The starting design was a 74-residue minibinder that laid its second and third helices against a bacterial glutamine amidotransferase domain-containing protein.

Target sequence: MYLLVDNYDSFTWNIYHYLSSFNVKVEVKRNDKLNIIDINNKQYHGIVFSPGPGKPENAGEMMKIINIYQGIIPMMGICLGHQAIAACFGAKIIKMKKVMHGKTDIINIIKKNNILKNVSNQFIATRYHSLEVSKKLLPLSIEVSAKTKSNNIMAIKIKNKNIYGLQFHPESIATEKGKVFFKNFINICNLNKRKNNEL

Starting binder sequence: MKEQIEFFEQLIKQLEEAEDEKEADKVKRRIVRALMDLYKKTDDPEMRKEISAAFDILLAVVLRKYKKFFRRRR

Predicted starting complex, target first:
């Protein structure tokens, strides 16, 4: 079972449909309708954090969930969720000079990992954000996996943990093969569960 | 109850004394597991309120302690 944390995003149900298309059960909970104790009881295989408005620190219980359950439950954050993950691991979230209003851009993979499996080294994705993860004083625990030509951070992984962030929108119809990122996350979660069972 | 509080406090002290992130992660998992086990054993609203307060204490310690592990790029 997977938890989808909805940050009041218009496209959360696109994320739900992509995940559900892999025959997994998905529970959708809004960021202010969660109880951190209830997450413990459900034994989720993975958590996905949706896009949403505003700053990550103002998104209900999201950052509390990340801080408590990081290293326990695999996580993938999209846009606002990506920013929340980065912030929880010590990165600074800054305003961009030029706001991206649902336009496509070219994303370059600079370090492959399991969330980027079967993805071209260069691909087109939708960007829709006014905030970004700062490159300045970026904590060493945060690996940058992809960037734009302008060096905007587009994907991150937390070192030694199954925690990933995507600044672009894989759920968008304009993102090339966006469904692959959700398949990759499910595979990451399946490998994590198998490893825990063998221990 | 008294014994469970003492056990939680012992684990919190271990988390505060952790010297690296790997050790801190191990202790944090034990705390989360212990609180989960307590929550499953009770329907008492007051006990569940105390468990919620314990998660708040854990969060405060995590935020303070893990900040010390964030080595930054120069």
């Amino acid at each position: 079972m997977y938890l989808l944390v909805d940050n009041y995003d218009s496209f959360t149900w696109n994320i739900y449909h992509y995940l559900s298309s892999f025959n997994v059960k998905v529970e959708v909970k809004r960021n202010d309708k969660l109880n951190i104790i209830d997450i413990n009881n459900k034994q989720y295989h993975g958590i996905v954090f949706s896009p949403g408005p505003g700053k990550p620190e103002n998104a209900g219980e999201m950052m509390k969930i990340i801080n408590i359950y990081q290293g326990i439950i695999p996580m993938m954050g999209i846009c606002l969720g990506h920013q929340a993950i980065a912030a929880c691991f010590g990165a600074k979230i800054i305003k961009m000079k030029k706001v991206m209003h649902g336009k496509t851009d070219i994303i370059n993979i600079i370090k492959k990992n399991n969330i980027l499996k079967n993805v071209s080294n260069q691909f087109i994705a939708t960007r829709y954000h006014s905030l970004e993860v700062s490159k300045k004083l970026l904590p060493l625990s945060i690996e940058v996996s992809a960037k734009t030509k302008s060096n905007n951070i587009m994907a991150i992984k937390i070192k030694n943990k199954n925690i990933y962030g995507l600044q672009f929108h894989p759920e968008s119809i304009a993102t090339e093969k966006g469904k692959v990122f959700f398949k990759n996350f499910i595979n990451i979660c399946n490998l994590n569960k198998r490893k825990n069972n063998e221990l | 109850m008294k014994e469970q509080i003492e056990f939680f406090e012992q684990l919190i002290k271990q988390l505060e004394e952790a010297e690296d992130e790997k050790e801190a992660d191990k202790v944090k998992r034990r705390i989360v597991r212990a609180l989960m086990d307590l929550y499953k054993k009770t329907d008492d609203p007051e006990m569940r309120k105390e468990i919620s307060a314990a998660f708040d204490i854990l969060l405060a310690v995590v935020l303070r302690k893990y900040k010390k592990f964030f080595r930054r790029r120069r």

All structures and outcomes here came from computation, and none was tested by experiment.

At the centre, binder Val32, Tyr39, Phe55, Leu58 and Leu59 covered a patch built around target Ile36, Ile37, Ile68 and Ile72. Beside it, binder Glu21 and Asp25 paired with target Lys161, while the binder's tail reached the target surface around Phe89 and Leu140. Each variant was made from the incumbent, the best binder design up to that point.

## Variant 1: Glu21

The first change was glutamate 21 to phenylalanine, at a second-helix position that formed a salt bridge with target Lys161. Set against the starting design, the variant was predicted to be a far weaker binder and was dropped. It could not be placed reliably on the target, so the lost charge pairing is only a plausible cause.

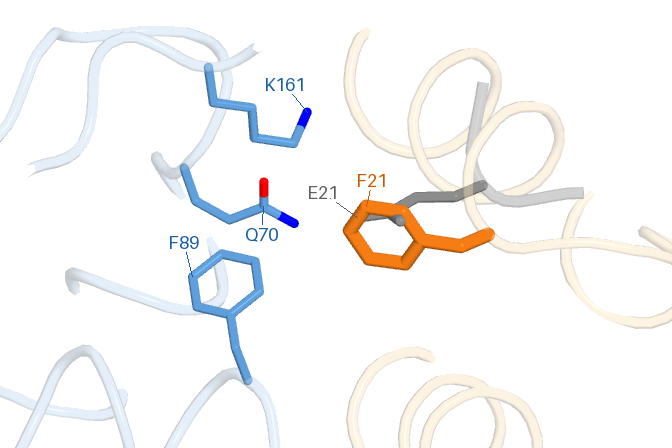
Glutamate 21 (gray) to phenylalanine (orange), with target Gln70, Phe89 and Lys161 in blue. Only one of the repeated predictions is pictured each time, with dashes for its possible hydrogen bonds; some don't hold up in repeat predictions, and the text doesn't count them.

## Variant 2: Tyr39

Tyrosine 39 to asparagine replaced a second-helix ring that rested on target Ile37. The change raised predicted affinity and was kept. Asn39 hydrogen-bonded to target Asp38 and the backbone of Ile37, while binder Arg48 and Ile51 gained contacts with those two residues, respectively. A short polar side chain may have let both helices settle against this edge.

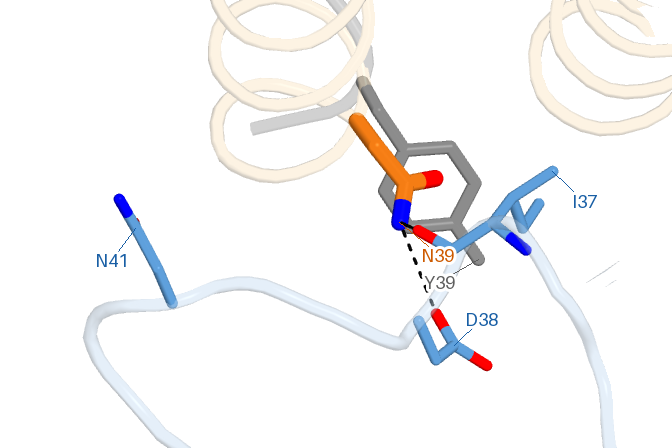
Tyrosine 39 to asparagine, with target Ile37, Asp38 and Asn41.

## Variant 3: Tyr66

Tyrosine 66 to arginine altered a third-helix residue that only grazed target Gln70 and Lys161. Modelled binding was far inferior to the incumbent's, so tyrosine stayed. Arg66 hydrogen-bonded to target Asn67 and the Cys88 backbone and lay against Phe89, while binder Val62 lost its contact with Asn67. These contacts do not readily explain so large a loss.

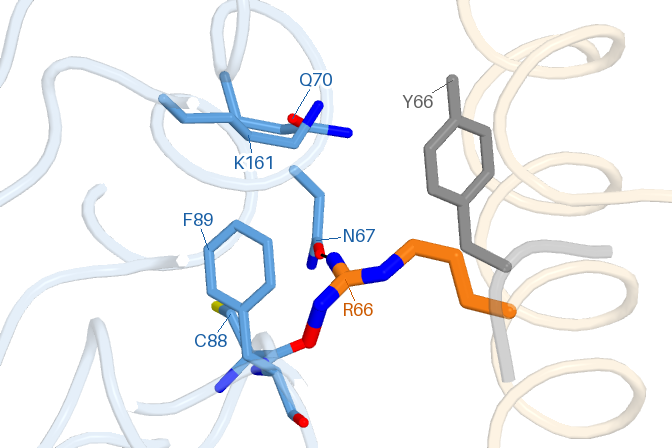
Tyrosine 66 to arginine, with target Asn67, Cys88 and Phe89.

## Variant 4: Lys28

Lysine 28 to histidine replaced a second-helix residue that hydrogen-bonded to the backbone of target Ile68 and Gln70. The change left predicted binding about as it was and was not adopted. His28 kept the bond to Ile68 and leaned on both residues, so packing may have offset the lost bond.

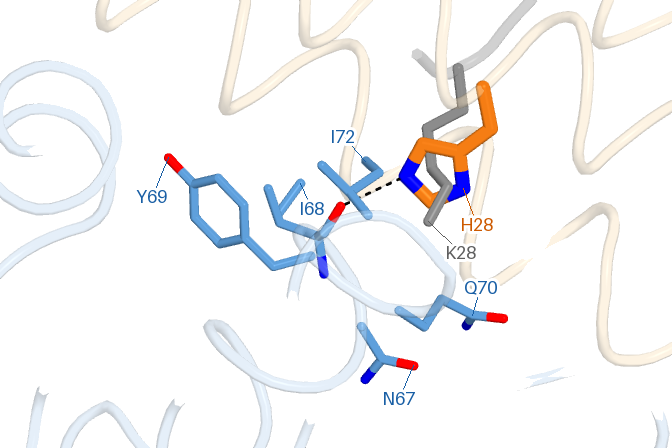
Lysine 28 to histidine, with target Ile68 and Gln70.

## Variant 5: Asp25

Aspartate 25 to histidine removed the other second-helix acid paired with target Lys161. Benchmarked against the incumbent, the variant ranked lower for predicted binding and was discarded. His25 touched target Gly71 and hydrogen-bonded to its backbone, apparently a poor exchange for a salt bridge.

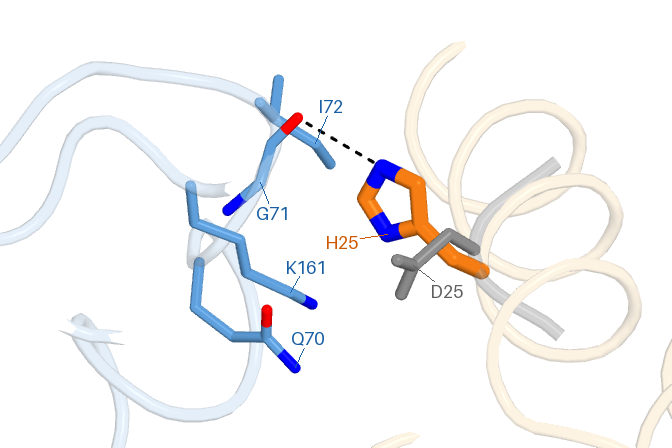
Aspartate 25 to histidine, with target Gly71 and Lys161.

## Variant 6: Val62

Valine 62 to threonine put a hydroxyl where the third helix met target Asn67. The variant was a weaker binder than the incumbent in the prediction, and valine was retained. Thr62 scarcely reached Asn67. Because the two side chains are similar in shape, the result suggests that this contact depended on nonpolar surface.

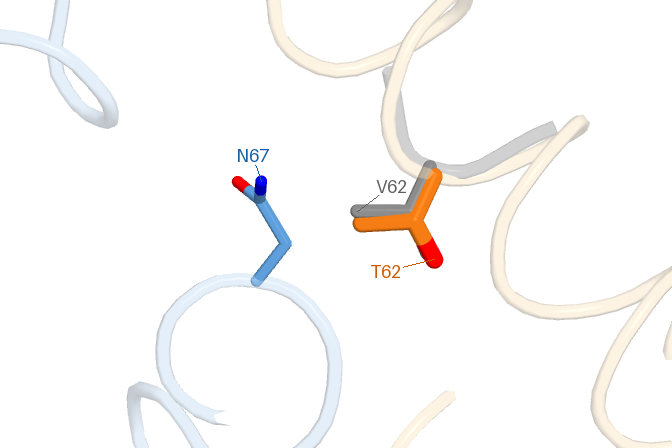
Valine 62 to threonine, with target Asn67.

## Variant 7: Leu58

Leucine 58 to tyrosine enlarged a third-helix residue seated on target Ile68. The change sharply lowered predicted affinity and was rejected. No dependable bound arrangement emerged. The long, rigid ring may not have fitted the space that leucine filled.

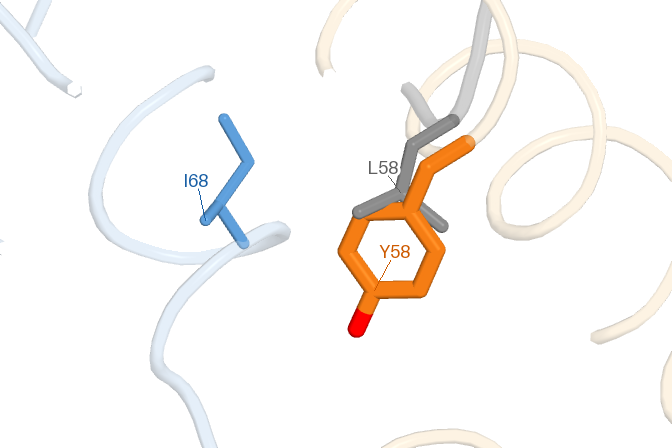
Leucine 58 to tyrosine, with target Ile68.

## Variant 8: Arg72

Arginine 72 to lysine preserved the charge of a tail residue that brushed target Leu140. Computed binding was essentially indistinguishable from the incumbent's, so arginine remained. Lys72 hydrogen-bonded to the backbone of target Gly90 and lay along Leu137 and Pro139. A flexible tail may rearrange its contacts with little net gain.

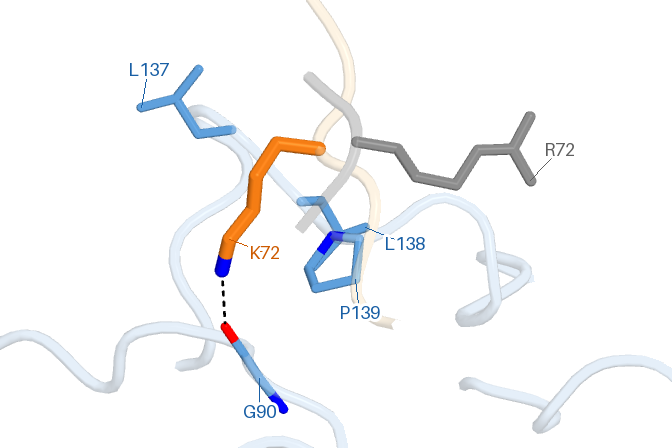
Arginine 72 to lysine, with the old binder overlaid on the new pose near target Gly90, Leu137 and Pro139.

## Variant 9: Phe70

Phenylalanine 70 to isoleucine replaced a tail residue lying against target Phe89. The change strengthened predicted binding, and this variant became the incumbent. Ile70 sat on target Pro139 instead, while binder Val32 lost contact with target Tyr69. The compact, branched side chain probably found a better nonpolar fit against the proline ring.

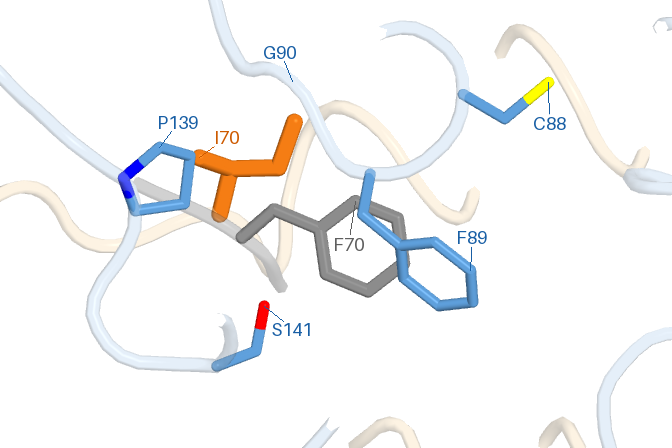
Phenylalanine 70 to isoleucine, with target Phe89 and Pro139.

## Variant 10: Asn39 and Ile70

Asparagine 39 to leucine came together with isoleucine 70 to glutamate. Asn39 had hydrogen-bonded to target Asn41 and the Ile37 backbone, and Ile70 had covered target Pro139. The variant ranked far below the incumbent for predicted binding, and neither change was kept. Leu39 touched the same partners without hydrogen bonds, while Glu70 left Pro139 and only skimmed target Phe89 and Gly90. Either loss, or both, could have been responsible.

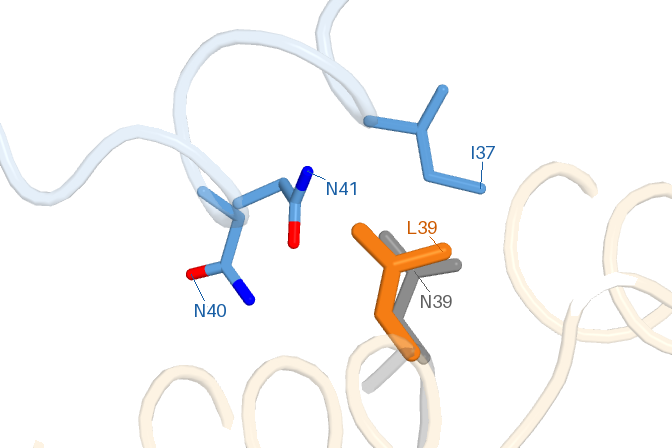
Asparagine 39 to leucine, with target Ile37, Asn40 and Asn41.

## Variant 11: Lys28

Lysine 28 to histidine recurred in the newer incumbent, where lysine bonded to the backbone of target Asn67, Ile68 and Gln70. The variant was predicted to be a roughly equivalent binder, so lysine stayed. His28 again bonded only to Ile68 while resting on it and Gln70. Elsewhere, contacts with target Tyr69 and Asn67 appeared as some with Asn40 disappeared, and these shifts may have balanced out.

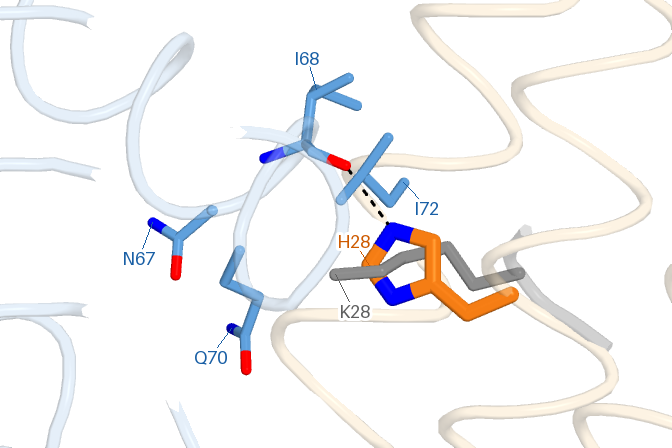
Lysine 28 to histidine, with target Asn67, Ile68 and Gln70.

## Variant 12: Phe55 and Arg74

Phenylalanine 55 to tyrosine was combined with arginine 74 to leucine. Phe55, in the third helix, had contacted target Ile36, Ile37, Asn40 and Ile68, whereas the terminal Arg74 hardly reached target Leu137. Together the changes raised predicted affinity, and both were carried forward.

Tyr55 stayed against Ile37 and Ile68 and added a hydrogen bond to target Tyr69, while Leu74 remained peripheral. Binder Val32 regained Tyr69 but lost its backbone bond to Asn40, and binder Asn39 switched a bond from target Asn41 to Asp38. The new hydroxyl is a plausible contributor, but neither change was tested alone.

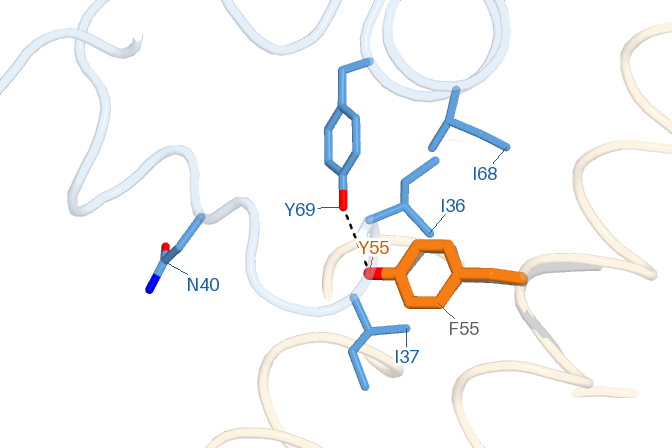
Phenylalanine 55 to tyrosine, with target Ile37, Ile68 and Tyr69.

## Variant 13: Tyr55

Tyrosine 55 to alanine removed the ring that spanned target Ile37 and Ile68 and bonded to Tyr69. Modelled binding was inferior to the incumbent's, and tyrosine was retained. Ala55 touched only target Ile36. This suggested that the large side chain mattered, without separating the value of its ring from that of its hydroxyl.

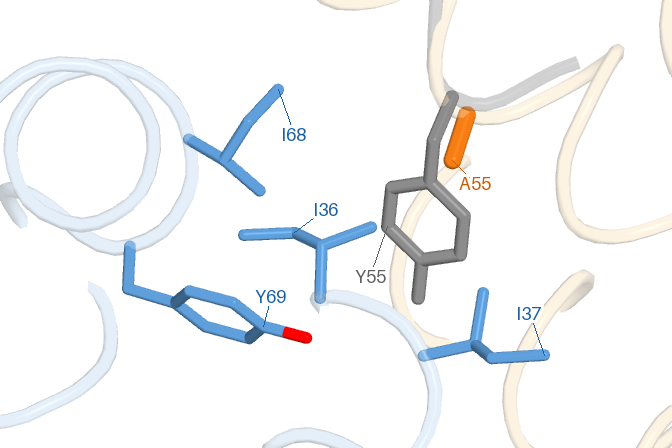
Tyrosine 55 to alanine, with target Ile36, Ile37, Ile68 and Tyr69.

## Variant 14: Arg48

Arginine 48 to lysine shortened a third-helix residue that lay on target Ile37 and formed a salt bridge with Asp38. Predicted binding stayed about the same, and the incumbent stood. Lys48 lost the bridge and barely met Ile37, which suggests that these contacts contributed little.

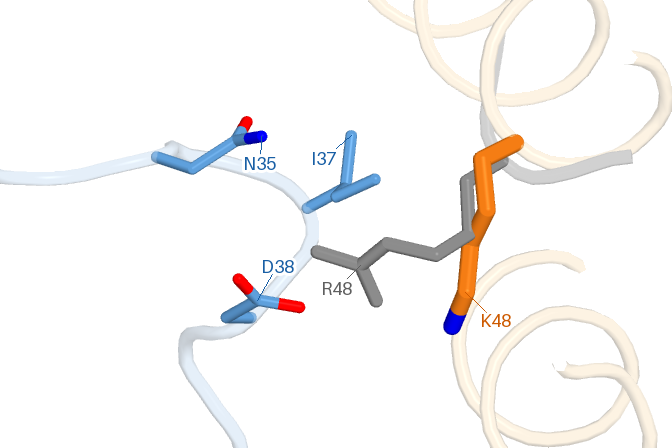
Arginine 48 to lysine, with target Asn35, Ile37 and Asp38.

## Variant 15: Asp25

Aspartate 25 to phenylalanine put a nonpolar ring in place of an acid paired with target Lys161. The variant ranked below the incumbent for computed binding and was set aside. Phe25 rested on target Gly71, and binder Lys28 lost contacts with target Asn67 and Ile68. As with histidine, the missing negative charge was the likely cost.

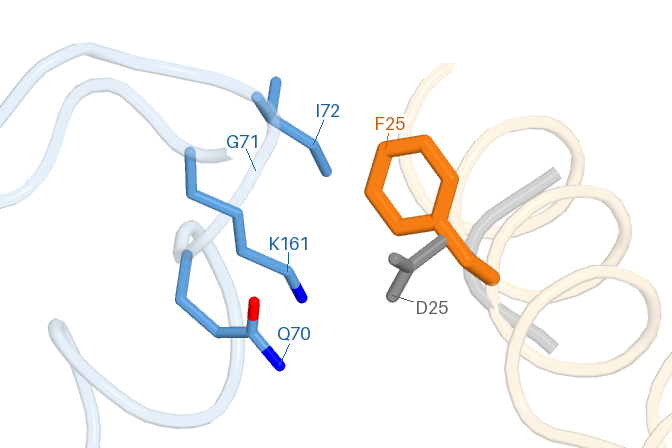
Aspartate 25 to phenylalanine, with target Gly71 and Lys161.

## Variant 16: Leu59

Leucine 59 to phenylalanine enlarged a third-helix residue nestled against target Lys64 and Ile68. The variant was expected to be a weaker binder than the incumbent and was not kept. Phe59 held both partners and added target Asn67, and binder Asp56 gained a salt bridge with Lys64. The contacts do not explain the decline.

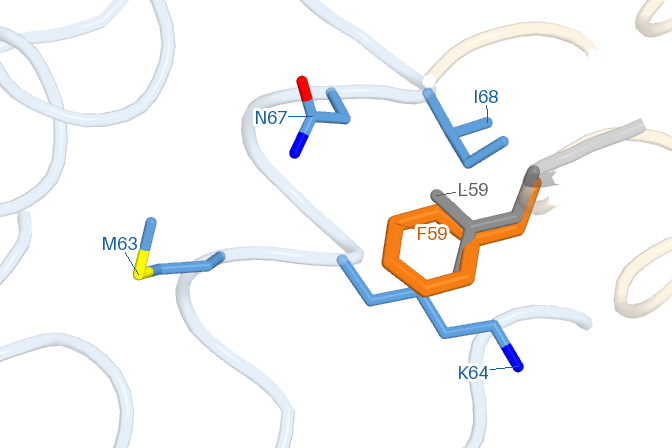
Leucine 59 to phenylalanine, with target Lys64, Asn67 and Ile68.

## Variant 17: Ile70

Isoleucine 70 to methionine made the tail residue on target Pro139 longer and more flexible. The change lowered predicted affinity, so isoleucine stayed. Met70 lay against target Phe89 and Gly90, much as phenylalanine had, supporting the inference that Pro139 was the more useful partner.

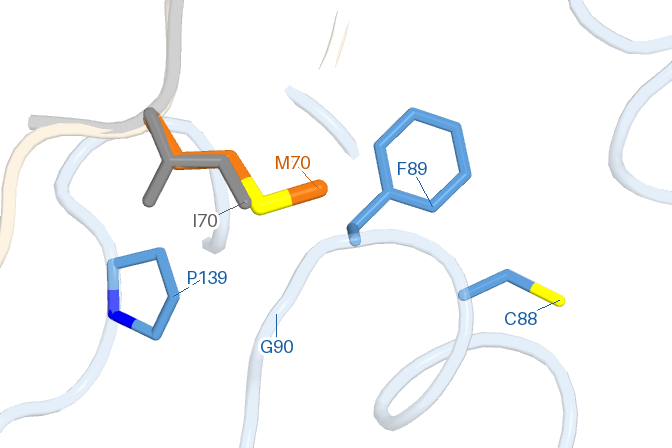
Isoleucine 70 to methionine, with target Phe89, Gly90 and Pro139.

## Variant 18: Leu59

Leucine 59 to isoleucine moved the branch point of the side chain touching target Lys64 and Ile68. Modelled binding was far inferior to the incumbent's, and leucine remained. Ile59 kept only Ile68, and binder Asn39 lost its bonds to target Ile37 and Asp38, although new contacts formed with target Asn40, Asn41 and Gln43. Branching close to the backbone may have shifted how the helices sat.

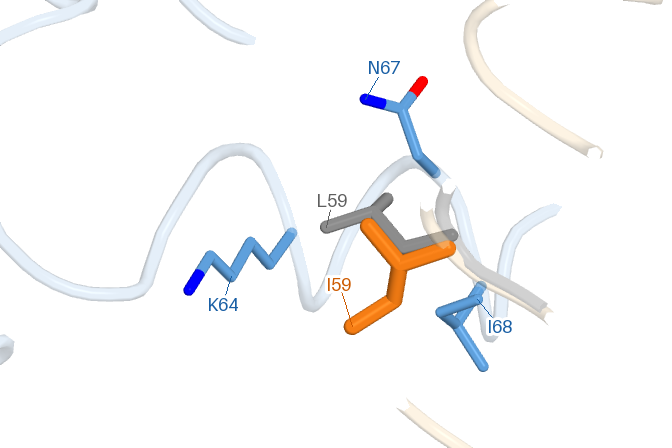
Leucine 59 to isoleucine, with target Lys64, Asn67 and Ile68.

## The resulting design

The best design was variant 12, which was predicted to bind far better than the start and had a confidently modelled interface. It carried tyrosine 39 to asparagine, phenylalanine 55 to tyrosine, phenylalanine 70 to isoleucine and arginine 74 to leucine.

Final binder sequence: MKEQIEFFEQLIKQLEEAEDEKEADKVKRRIVRALMDLNKKTDDPEMRKEISAAYDILLAVVLRKYKKFIRRRL

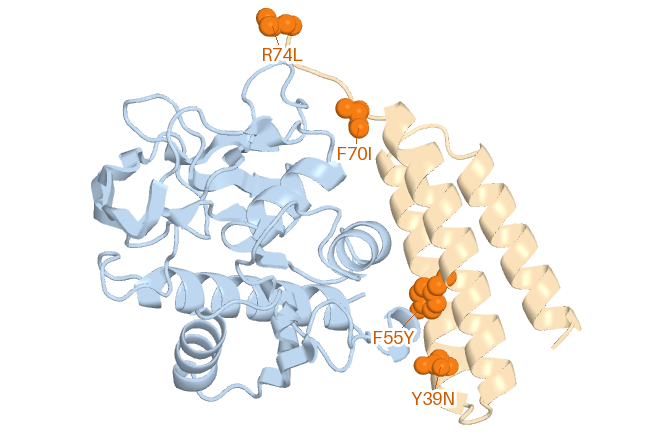
The final complex, with the target pale blue, the binder pale orange and the changed side chains as orange spheres.

The predictions favored a closely fitted nonpolar centre, with binder Tyr55, Leu58 and Leu59 around target Ile68 and binder Val62 against target Asn67. At the edges, they favored acids at binder positions 21 and 25 facing target Lys161, a small hydrogen-bonding residue at 39 beside target Ile37 and Asp38, and isoleucine at 70 on target Pro139. Binder positions 28, 48 and 72 tolerated the substitutions tried, and the contribution of Leu74 remained unresolved.

The predictions argued against removing either acid, shrinking binder position 55 to alanine, adding polarity at 62, or placing arginine at 66 or methionine at 70. They also disfavored the aromatic rings tried at 58 and 59, and even isoleucine at 59. On this surface, side-chain shape and well-placed charge appeared to matter more than simply adding contacts.